# An antibody Fv against an ACT domain-containing protein

The target was an ACT domain-containing protein from Gudongella, possibly just one domain of it.

Target sequence: MTKTLHAMVKNGPESLMRITGLMKRRGCEVKSLRLELDEDSSMSTLVITLGANDDEMDNIIMQMRRFQDVFQLIEKYN

Starting Fv: VH: EVQLVESGGGLVQPGGSLRLSCAASGFTLSDYDIHWVRQAPGKGLEWVGALAVNDNTLYNSNLKSRFTISRDTSKNTVYLQMNSLRAEDTAVYYCARGLSELSFNIIAYWGQGTLVTVSS VL: DIQMTQSPSSLSASVGDRVTITCRASESIEFYFSWYQQKPGKAPKLLIYNDKKLASGVPSRFSGSGSGTDFTLTISSLQPEDFATYYCKQVSPTSITFGQGTKVEIK

Here is the predicted structure of the unmutated complex.
């Protein structure tokens, strides 16, 4: 299945490393990824589109939601 | 089986403080996002804030400086600390749980609410 | 924040009527959208989530539709237990916002 996820993240580059490391370890397909830093804060906007089977997708979302630097992880409709 | 019970409401003077409690049973509190939603008498629903599974808190931007959400996992309880209370904070305050461990966004299980009255 | 405006603010209807409630957002909703039902003196009840999925135990006479800025809740044949206030809700990365409510009354 394919899902597009949106999150606010702290320490954008470090958070990106953690998230993409998770994707690599799980064998998840990263179809697109955008990280945009907010010049006025330490927060970044992450938009990532993933391909995985249903069970793996749920596990990935649950793990991402537990990262301390990941805020407001929600699925975006396309 | 899923239950949320709010307590700690009552009459408080303007400028005062109050801490509401939300006791959870039938589920492990730390596995779900917990929301606070309020409703002024005769008015609509207003989201107050949430405590996410990673312990991050999110607040309605109009309220965040005066309200703080926290939890005590040993008591399976979430708190809403309200400071510098104003008359417009008079409302029934609900705590609520998300539908599933995966969804922050779907508020599904609600407590009965506790009334906070801010009046001289 | 995204403003949610419901129409009408109230309506009167008879049992068996088809009732349509709309919710308009100040900007396109690209994330979660849901509908809630609230009866007097009770906590709200989740009715529809992800814009059209029925919550557990919700009768099939309820349906949700719409996208972008315009969303609709339809009750195909109003029943006595459906007289209540209905709220839309949106979730975005920056806010959770309810509409102001639509009260459905017995005519």
């Amino acid at each position: 299945m394919t899902k597009t996820l949106h999150a606010m993240v702290k320490n954008g580059p470090e958070s990106l490393m953690r998230i993409t490391g998770l994707m690599k370890r799980r064998g998840c397909e990263v179809k697109s990824l955008r990280l945009e830093l907010d010049e006025d804060s330490s927060m970044s906007t992450l938009v990532i589109t993933l391909g995985a089977n249903d069970d793996e997708m749920d596990n990935i979302i649950m793990q991402m939601r537990r990262f301390q630097d990941v805020f407001q992880l929600i699925e975006k409709y396309n | 089986e899923v239950q949320l019970v709010e307590s700690g409401g009552g009459l408080v003077q303007p400028g005062g403080s109050l801490r509401l409690s939300c006791a959870a049973s039938g589920f492990t509190l730390s596995d779900y996002d917990i929301h606070w939603v309020r409703q002024a008498p005769g008015k609509g629903l207003e989201w107050v804030g949430a405590l996410a599974v990673n312990d991050n808190t999110l607040y309605n931007s109009n309220l965040k400086s005066r309200f703080t959400i926290s939890r005590d996992t040993s008591k399976n309880t979430v708190y809403l600390q309200m400071n510098s209370l104003r008359a417009e904070d008079t409302a029934v305050y609900y705590c609520a749980r998300g539908l599933s461990e995966l969804s922050f966004n779907i508020i599904a299980y609600w407590g009965q609410g506790t009334l906070v009255t801010v009046s001289s | 924040d995204i403003q949610m405006t419901q129409s009408p603010s109230s309506l009167s209807a008879s049992v068996g009527d088809r009732v349509t409630i709309t919710c308009r957002a100040s900007e396109s909703i690209e994330f979660y959208f849901s509908w809630y039902q609230q009866k007097p003196g009770k906590a709200p009840k989740l009715l529809i989530y992800n814009d059209k999925k029925l919550a557990s135990g919700v009768p099939s006479r309820f349906s949700g539709s719409g996208s972008g800025t315009d969303f609709t809740l339809t009750i195909s044949s109003l029943q006595p237990e459906d007289f209540a206030t209905y709220y839309c809700k949106q979730v975005s990365p920056t806010s959770i916002t309810f509409g102001q409510g639509t009260k459905v009354e017995i005519k």

All structures and outcomes here were computed, and none was measured. Binder residues are marked HC (heavy chain) or LC (light chain) and numbered sequentially along each chain; unmarked residues belong to the target.

The starting heavy chain lay against a target helix and the loop following it. HC D31 and HC D33 formed salt bridges with R66 and R65, HC L102 rested on the helix, and CDR-H2 hydrogen-bonded to the loop backbone. The light chain covered H6, on a strand, and the C-terminal stretch around I74, K76 and Y77. Each variant was made from the best design so far, the template, and compared with it.

## 1. HC L102→Y

HC L102, in CDR-H3, packed against D58, I61 and M62. Tyrosine was predicted to be unfavorable for binding, and the template stayed. The variant could not be placed reliably on the target, so crowding of the helix by the larger ring is only a guess.

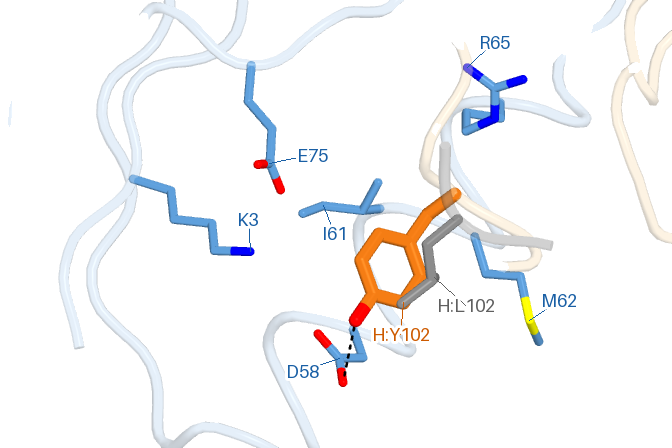
HC L102→Y near D58, I61, M62 and R65, with the old side chain gray, the new one orange and target residues blue. Each close-up shows one of several predicted models, with close polar atoms joined by dashes; the description keeps to bonds found in a majority of the models.

## 2. LC S92→T

LC S92, in CDR-L3, only grazed I74. The variant was predicted to be strongly affinity-enhancing and became the template. Threonine also just brushed I74, but LC V91 took over from LC P93 in packing against that residue. The branched side chain may have reseated the loop, though the contacts hardly explain so large a gain.

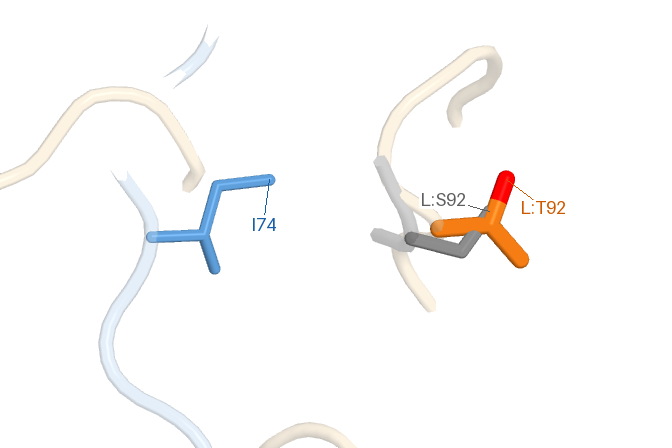
LC S92→T beside I74.

## 3. HC D33→N, HC L58→R, HC F104→M and LC D51→G

HC D33 paired with R65, HC L58 lay on Q72, HC F104 on I74, and LC D51 packed against and hydrogen-bonded to Y77. The binder bearing all four substitutions was expected to stick far less well than the template and was dropped. No trustworthy pose emerged. Losing the charge opposite R65 plausibly hurt, but no substitution can be blamed individually.

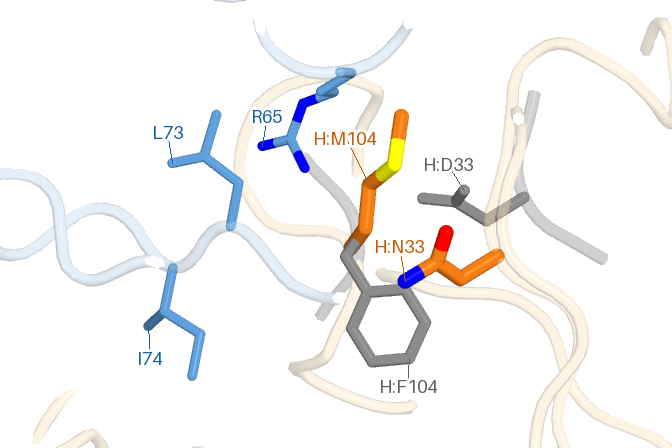
HC F104→M and HC D33→N with R65, L73 and I74.

## 4. HC A52→L, HC L58→I, HC E101→P and HC L102→T

HC A52 had no persistent contact, and HC L58 lay on Q72. HC E101 touched M62 and hydrogen-bonded through its backbone to R65, while HC L102 covered D58, I61 and M62. Predicted recognition of the target improved, and all four substitutions entered the template.

HC L52 just reached F71 and Q72, and HC I58 and HC T102 kept their predecessors' contacts. HC P101 retained the bond to R65 but eased off M62. HC V53 gained a backbone hydrogen bond to R66, and HC F104 added packing on Q72. Better filling or a stiffer CDR-H3 may have helped, but the contributions cannot be separated.

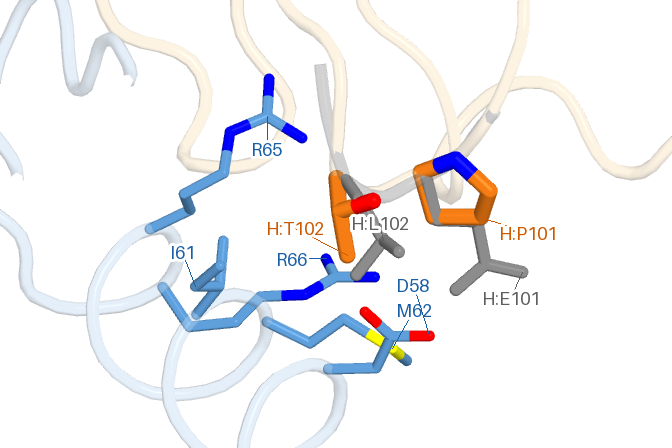
HC L102→T and HC E101→P with D58, I61, M62, R65 and R66.

## 5. LC Y32→D

LC Y32, in CDR-L1, packed against E75 and Y77. When aspartate was introduced, predicted binding weakened, so tyrosine stayed. LC D32 scarcely reached Y77. New backbone hydrogen bonds formed to N78, but those from HC S30 and HC V53 to R66 disappeared. A short acid probably could not replace the ring's broad surface.

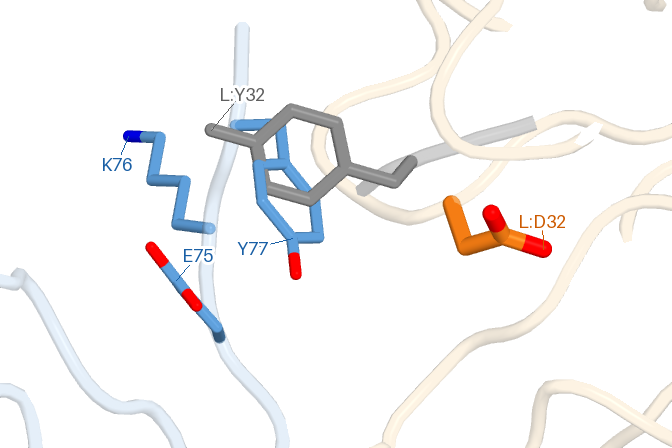
LC Y32→D with E75, K76 and Y77.

## 6. HC G98→T

HC G98, in CDR-H3, made no steady contact with the target. Threonine was computed to be favorable for binding and was carried forward. It stayed off the target too, although HC V53 now packed against R66. The benefit was presumably indirect, perhaps from restraining a flexible loop.

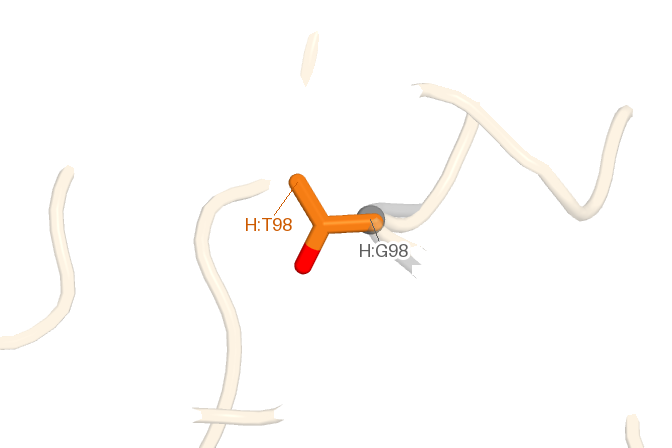
HC G98→T, with no target residue near enough to draw.

## 7. HC L52→S, HC N54→E, HC T102→Y and LC E30→F

HC L52 by now packed on F71, and HC T102 on D58, I61 and M62. HC N54 lay against R66 and hydrogen-bonded to the backbone of R65, F67 and V70. LC E30 formed a salt bridge with K76 and paired backbones with Y77.

This variant was predicted to be strongly affinity-lowering and was set aside. Its placement was too uncertain to interpret. Tyrosine at HC 102 had already fared poorly alone, but losing the asparagine's hydrogen bonds or the salt bridge could also have mattered.

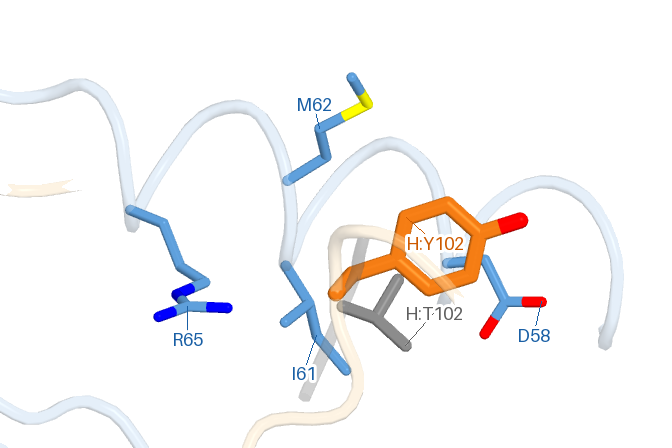
HC T102→Y with D58, I61, M62 and R65.

## 8. LC K52→D

LC K52, in CDR-L2, had no lasting target contact. The binder bearing aspartate was expected to stick about as well as the template, which was retained. The new residue made no contact either, which probably explains why charge reversal mattered little, even though HC V53 lost its packing on R66.

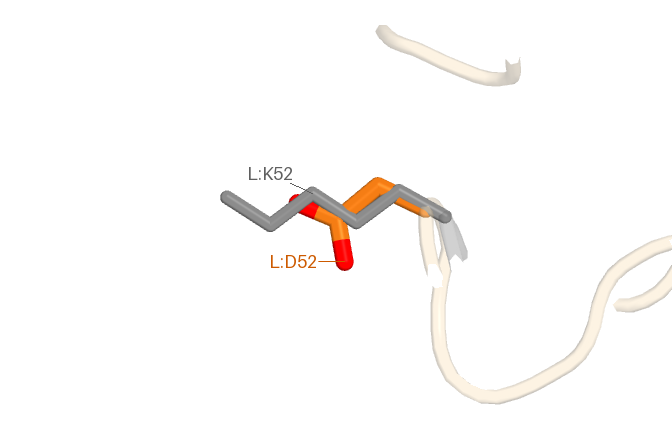
LC K52→D, with no target residue close enough to show.

## 9. HC L99→I

HC L99, in CDR-H3, did not engage the target. With isoleucine, modelled recognition was about equal to the template's, and leucine was kept. Isoleucine likewise stayed clear, so this conservative exchange apparently left the interface undisturbed.

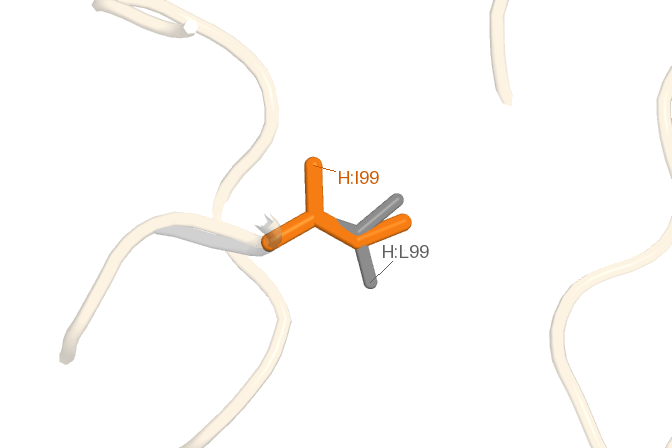
HC L99→I, with no target residue within drawing range.

## 10. LC P93→L

LC P93, in CDR-L3, packed on H6 and M8 and made a backbone hydrogen bond to Q72. When leucine replaced it, predicted binding weakened, and the template stood.

Leucine kept that bond and touched H6, A7, Q72 and I74, while LC T94 picked up M8. Across the interface, however, HC V53 lost its hold on R66 and HC N56 lost a hydrogen bond to Q68. The larger, more flexible residue may have shifted the Fv, gaining local packing at the heavy chain's expense.

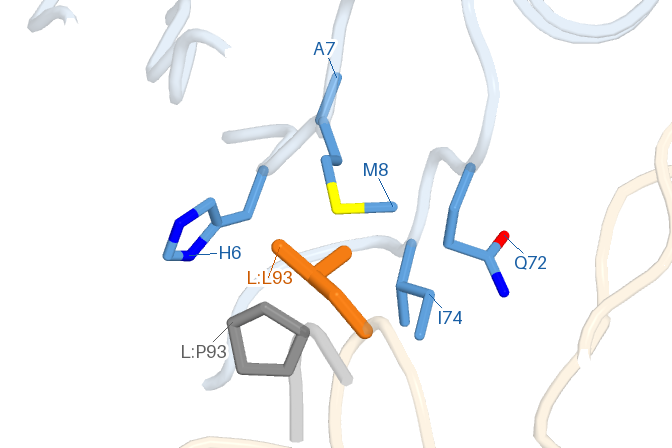
LC P93→L with H6, A7, M8, Q72 and I74.

## 11. LC Y32→D

This substitution was now made in the template carrying HC T98, where LC Y32 packed against E75, K76 and Y77. It was predicted to be highly unfavorable for binding and was not kept. Aspartate again only skimmed Y77, and the heavy chain lost packing on F71 and R66 and a hydrogen bond to Q68. The ring seemed to help seat the whole Fv.

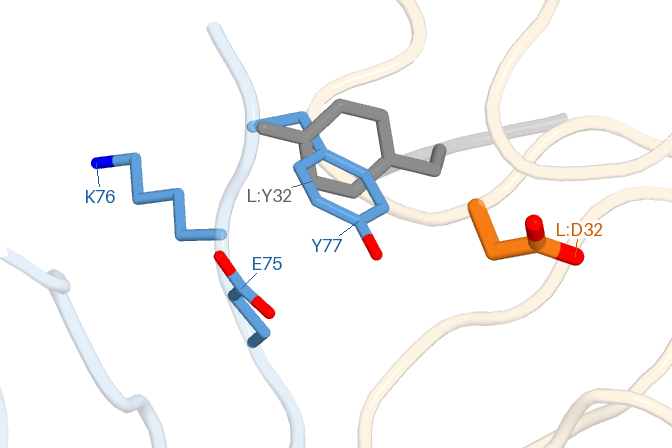
LC Y32→D alongside E75, K76 and Y77.

## 12. LC F31→K

LC F31, in CDR-L1, lay against H6, I74 and K76, with its backbone hydrogen-bonded to Y77. The variant was computed to be strongly affinity-lowering, so phenylalanine remained. Lysine made no stable contact, and heavy-chain contacts with R66 thinned. A flexible cation was probably a poor match for a site bounded by hydrophobic I74 and positively charged K76.

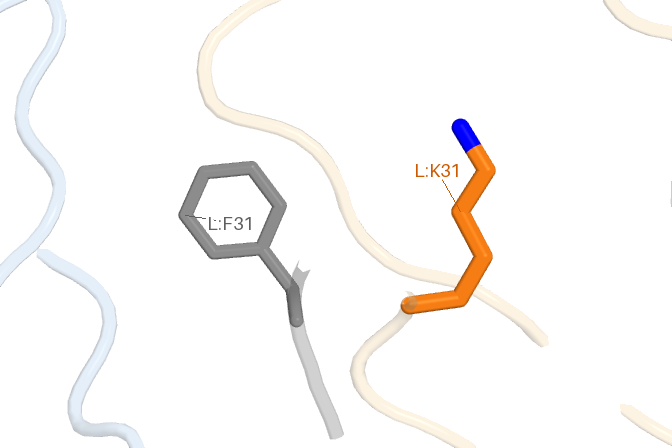
LC F31→K, with the old binder laid onto the new pose and no target residue near enough to draw.

## 13. HC D31→E

HC D31, in CDR-H1, formed a salt bridge with R66. The glutamate-bearing binder was predicted to stick about as well as the template, which went unchanged. The longer acid only brushed R66, suggesting that this particular bridge was dispensable, at least with the charge preserved.

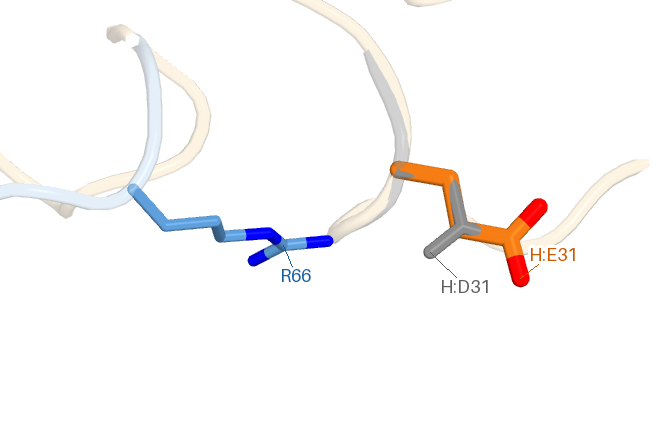
HC D31→E beside R66.

## 14. LC Y32→E

The template's LC Y32 spanned E75, K76 and Y77. With glutamate, predicted recognition was far poorer, and the variant was discarded. LC E32 packed only against Y77, and heavy-chain contacts rearranged around I61 and Q68. Extra length did not rescue an acid here, probably because the ring was still missing and perhaps because E75 repelled the charge.

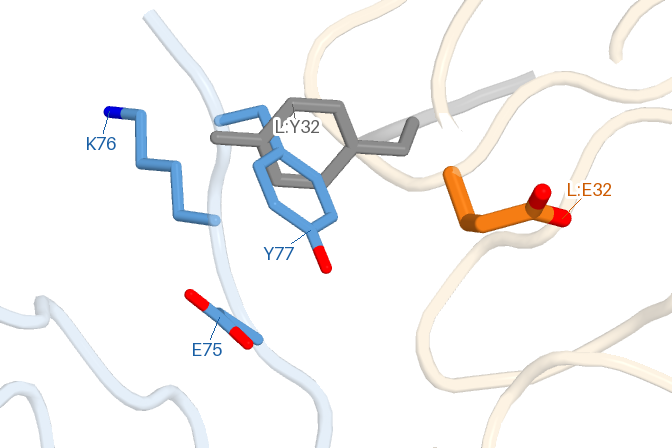
LC Y32→E with E75, K76 and Y77.

## 15. HC N56→Y

HC N56, in CDR-H2, hydrogen-bonded to both the backbone and side chain of Q68 and packed on F71. When tyrosine was introduced, predicted binding weakened sharply, and asparagine stayed. Tyrosine still touched F71 but made no bond to Q68, while HC L52 lost F71 and HC V53 lost R66. The compact amide probably anchored this loop in a way the ring could not.

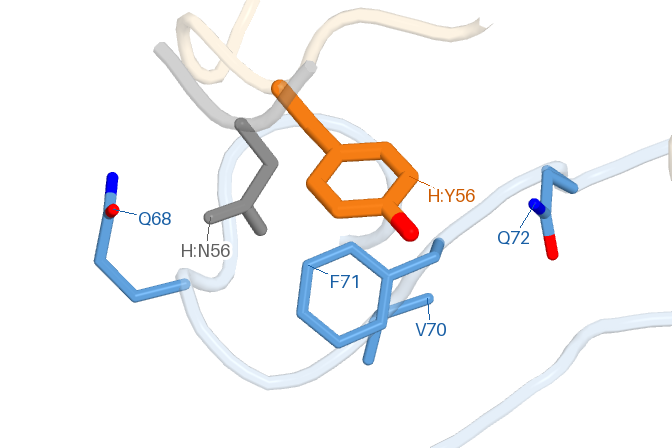
HC N56→Y with Q68, V70, F71 and Q72.

## What this target wants from a binder

The best design was variant 6, carrying HC A52→L, HC L58→I, HC G98→T, HC E101→P, HC L102→T and LC S92→T. It had a confidently modelled interface and was predicted to bind far better than the starting Fv.

Final Fv: VH: EVQLVESGGGLVQPGGSLRLSCAASGFTLSDYDIHWVRQAPGKGLEWVGALLVNDNTIYNSNLKSRFTISRDTSKNTVYLQMNSLRAEDTAVYYCARTLSPTSFNIIAYWGQGTLVTVSS VL: DIQMTQSPSSLSASVGDRVTITCRASESIEFYFSWYQQKPGKAPKLLIYNDKKLASGVPSRFSGSGSGTDFTLTISSLQPEDFATYYCKQVTPTSITFGQGTKVEIK

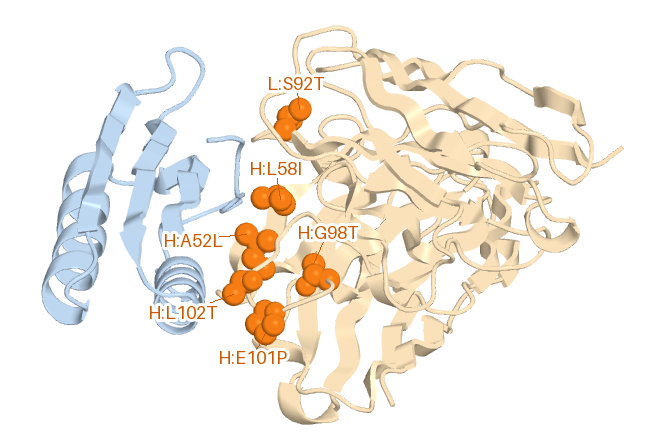
The final complex, with the target pale blue, the binder pale orange and side chains differing from the start as orange spheres.

The predictions favored aromatic rings at LC 31 and LC 32 against the I74–Y77 stretch, proline at LC 93 against H6 and M8, and asparagine at HC 56 for bonding to Q68. On the helix, leucine or threonine fitted at HC 102. Threonine was also preferred at LC 92 and HC 98, apparently for indirect reasons.

The best model also used HC N54 to bond to the target backbone, HC D33 and LC E30 to pair with R65 and K76, and hydrophobic residues against F71, Q72 and I74, including HC L52, HC I58 and HC F104. None of these was tested alone. HC 31, HC 99 and LC 52 tolerated the substitutions tried.

The predictions argued against acids at LC 32, lysine at LC 31, tyrosine at HC 56 or HC 102, and leucine at LC 93, where extra local packing came with lost contacts on the other chain.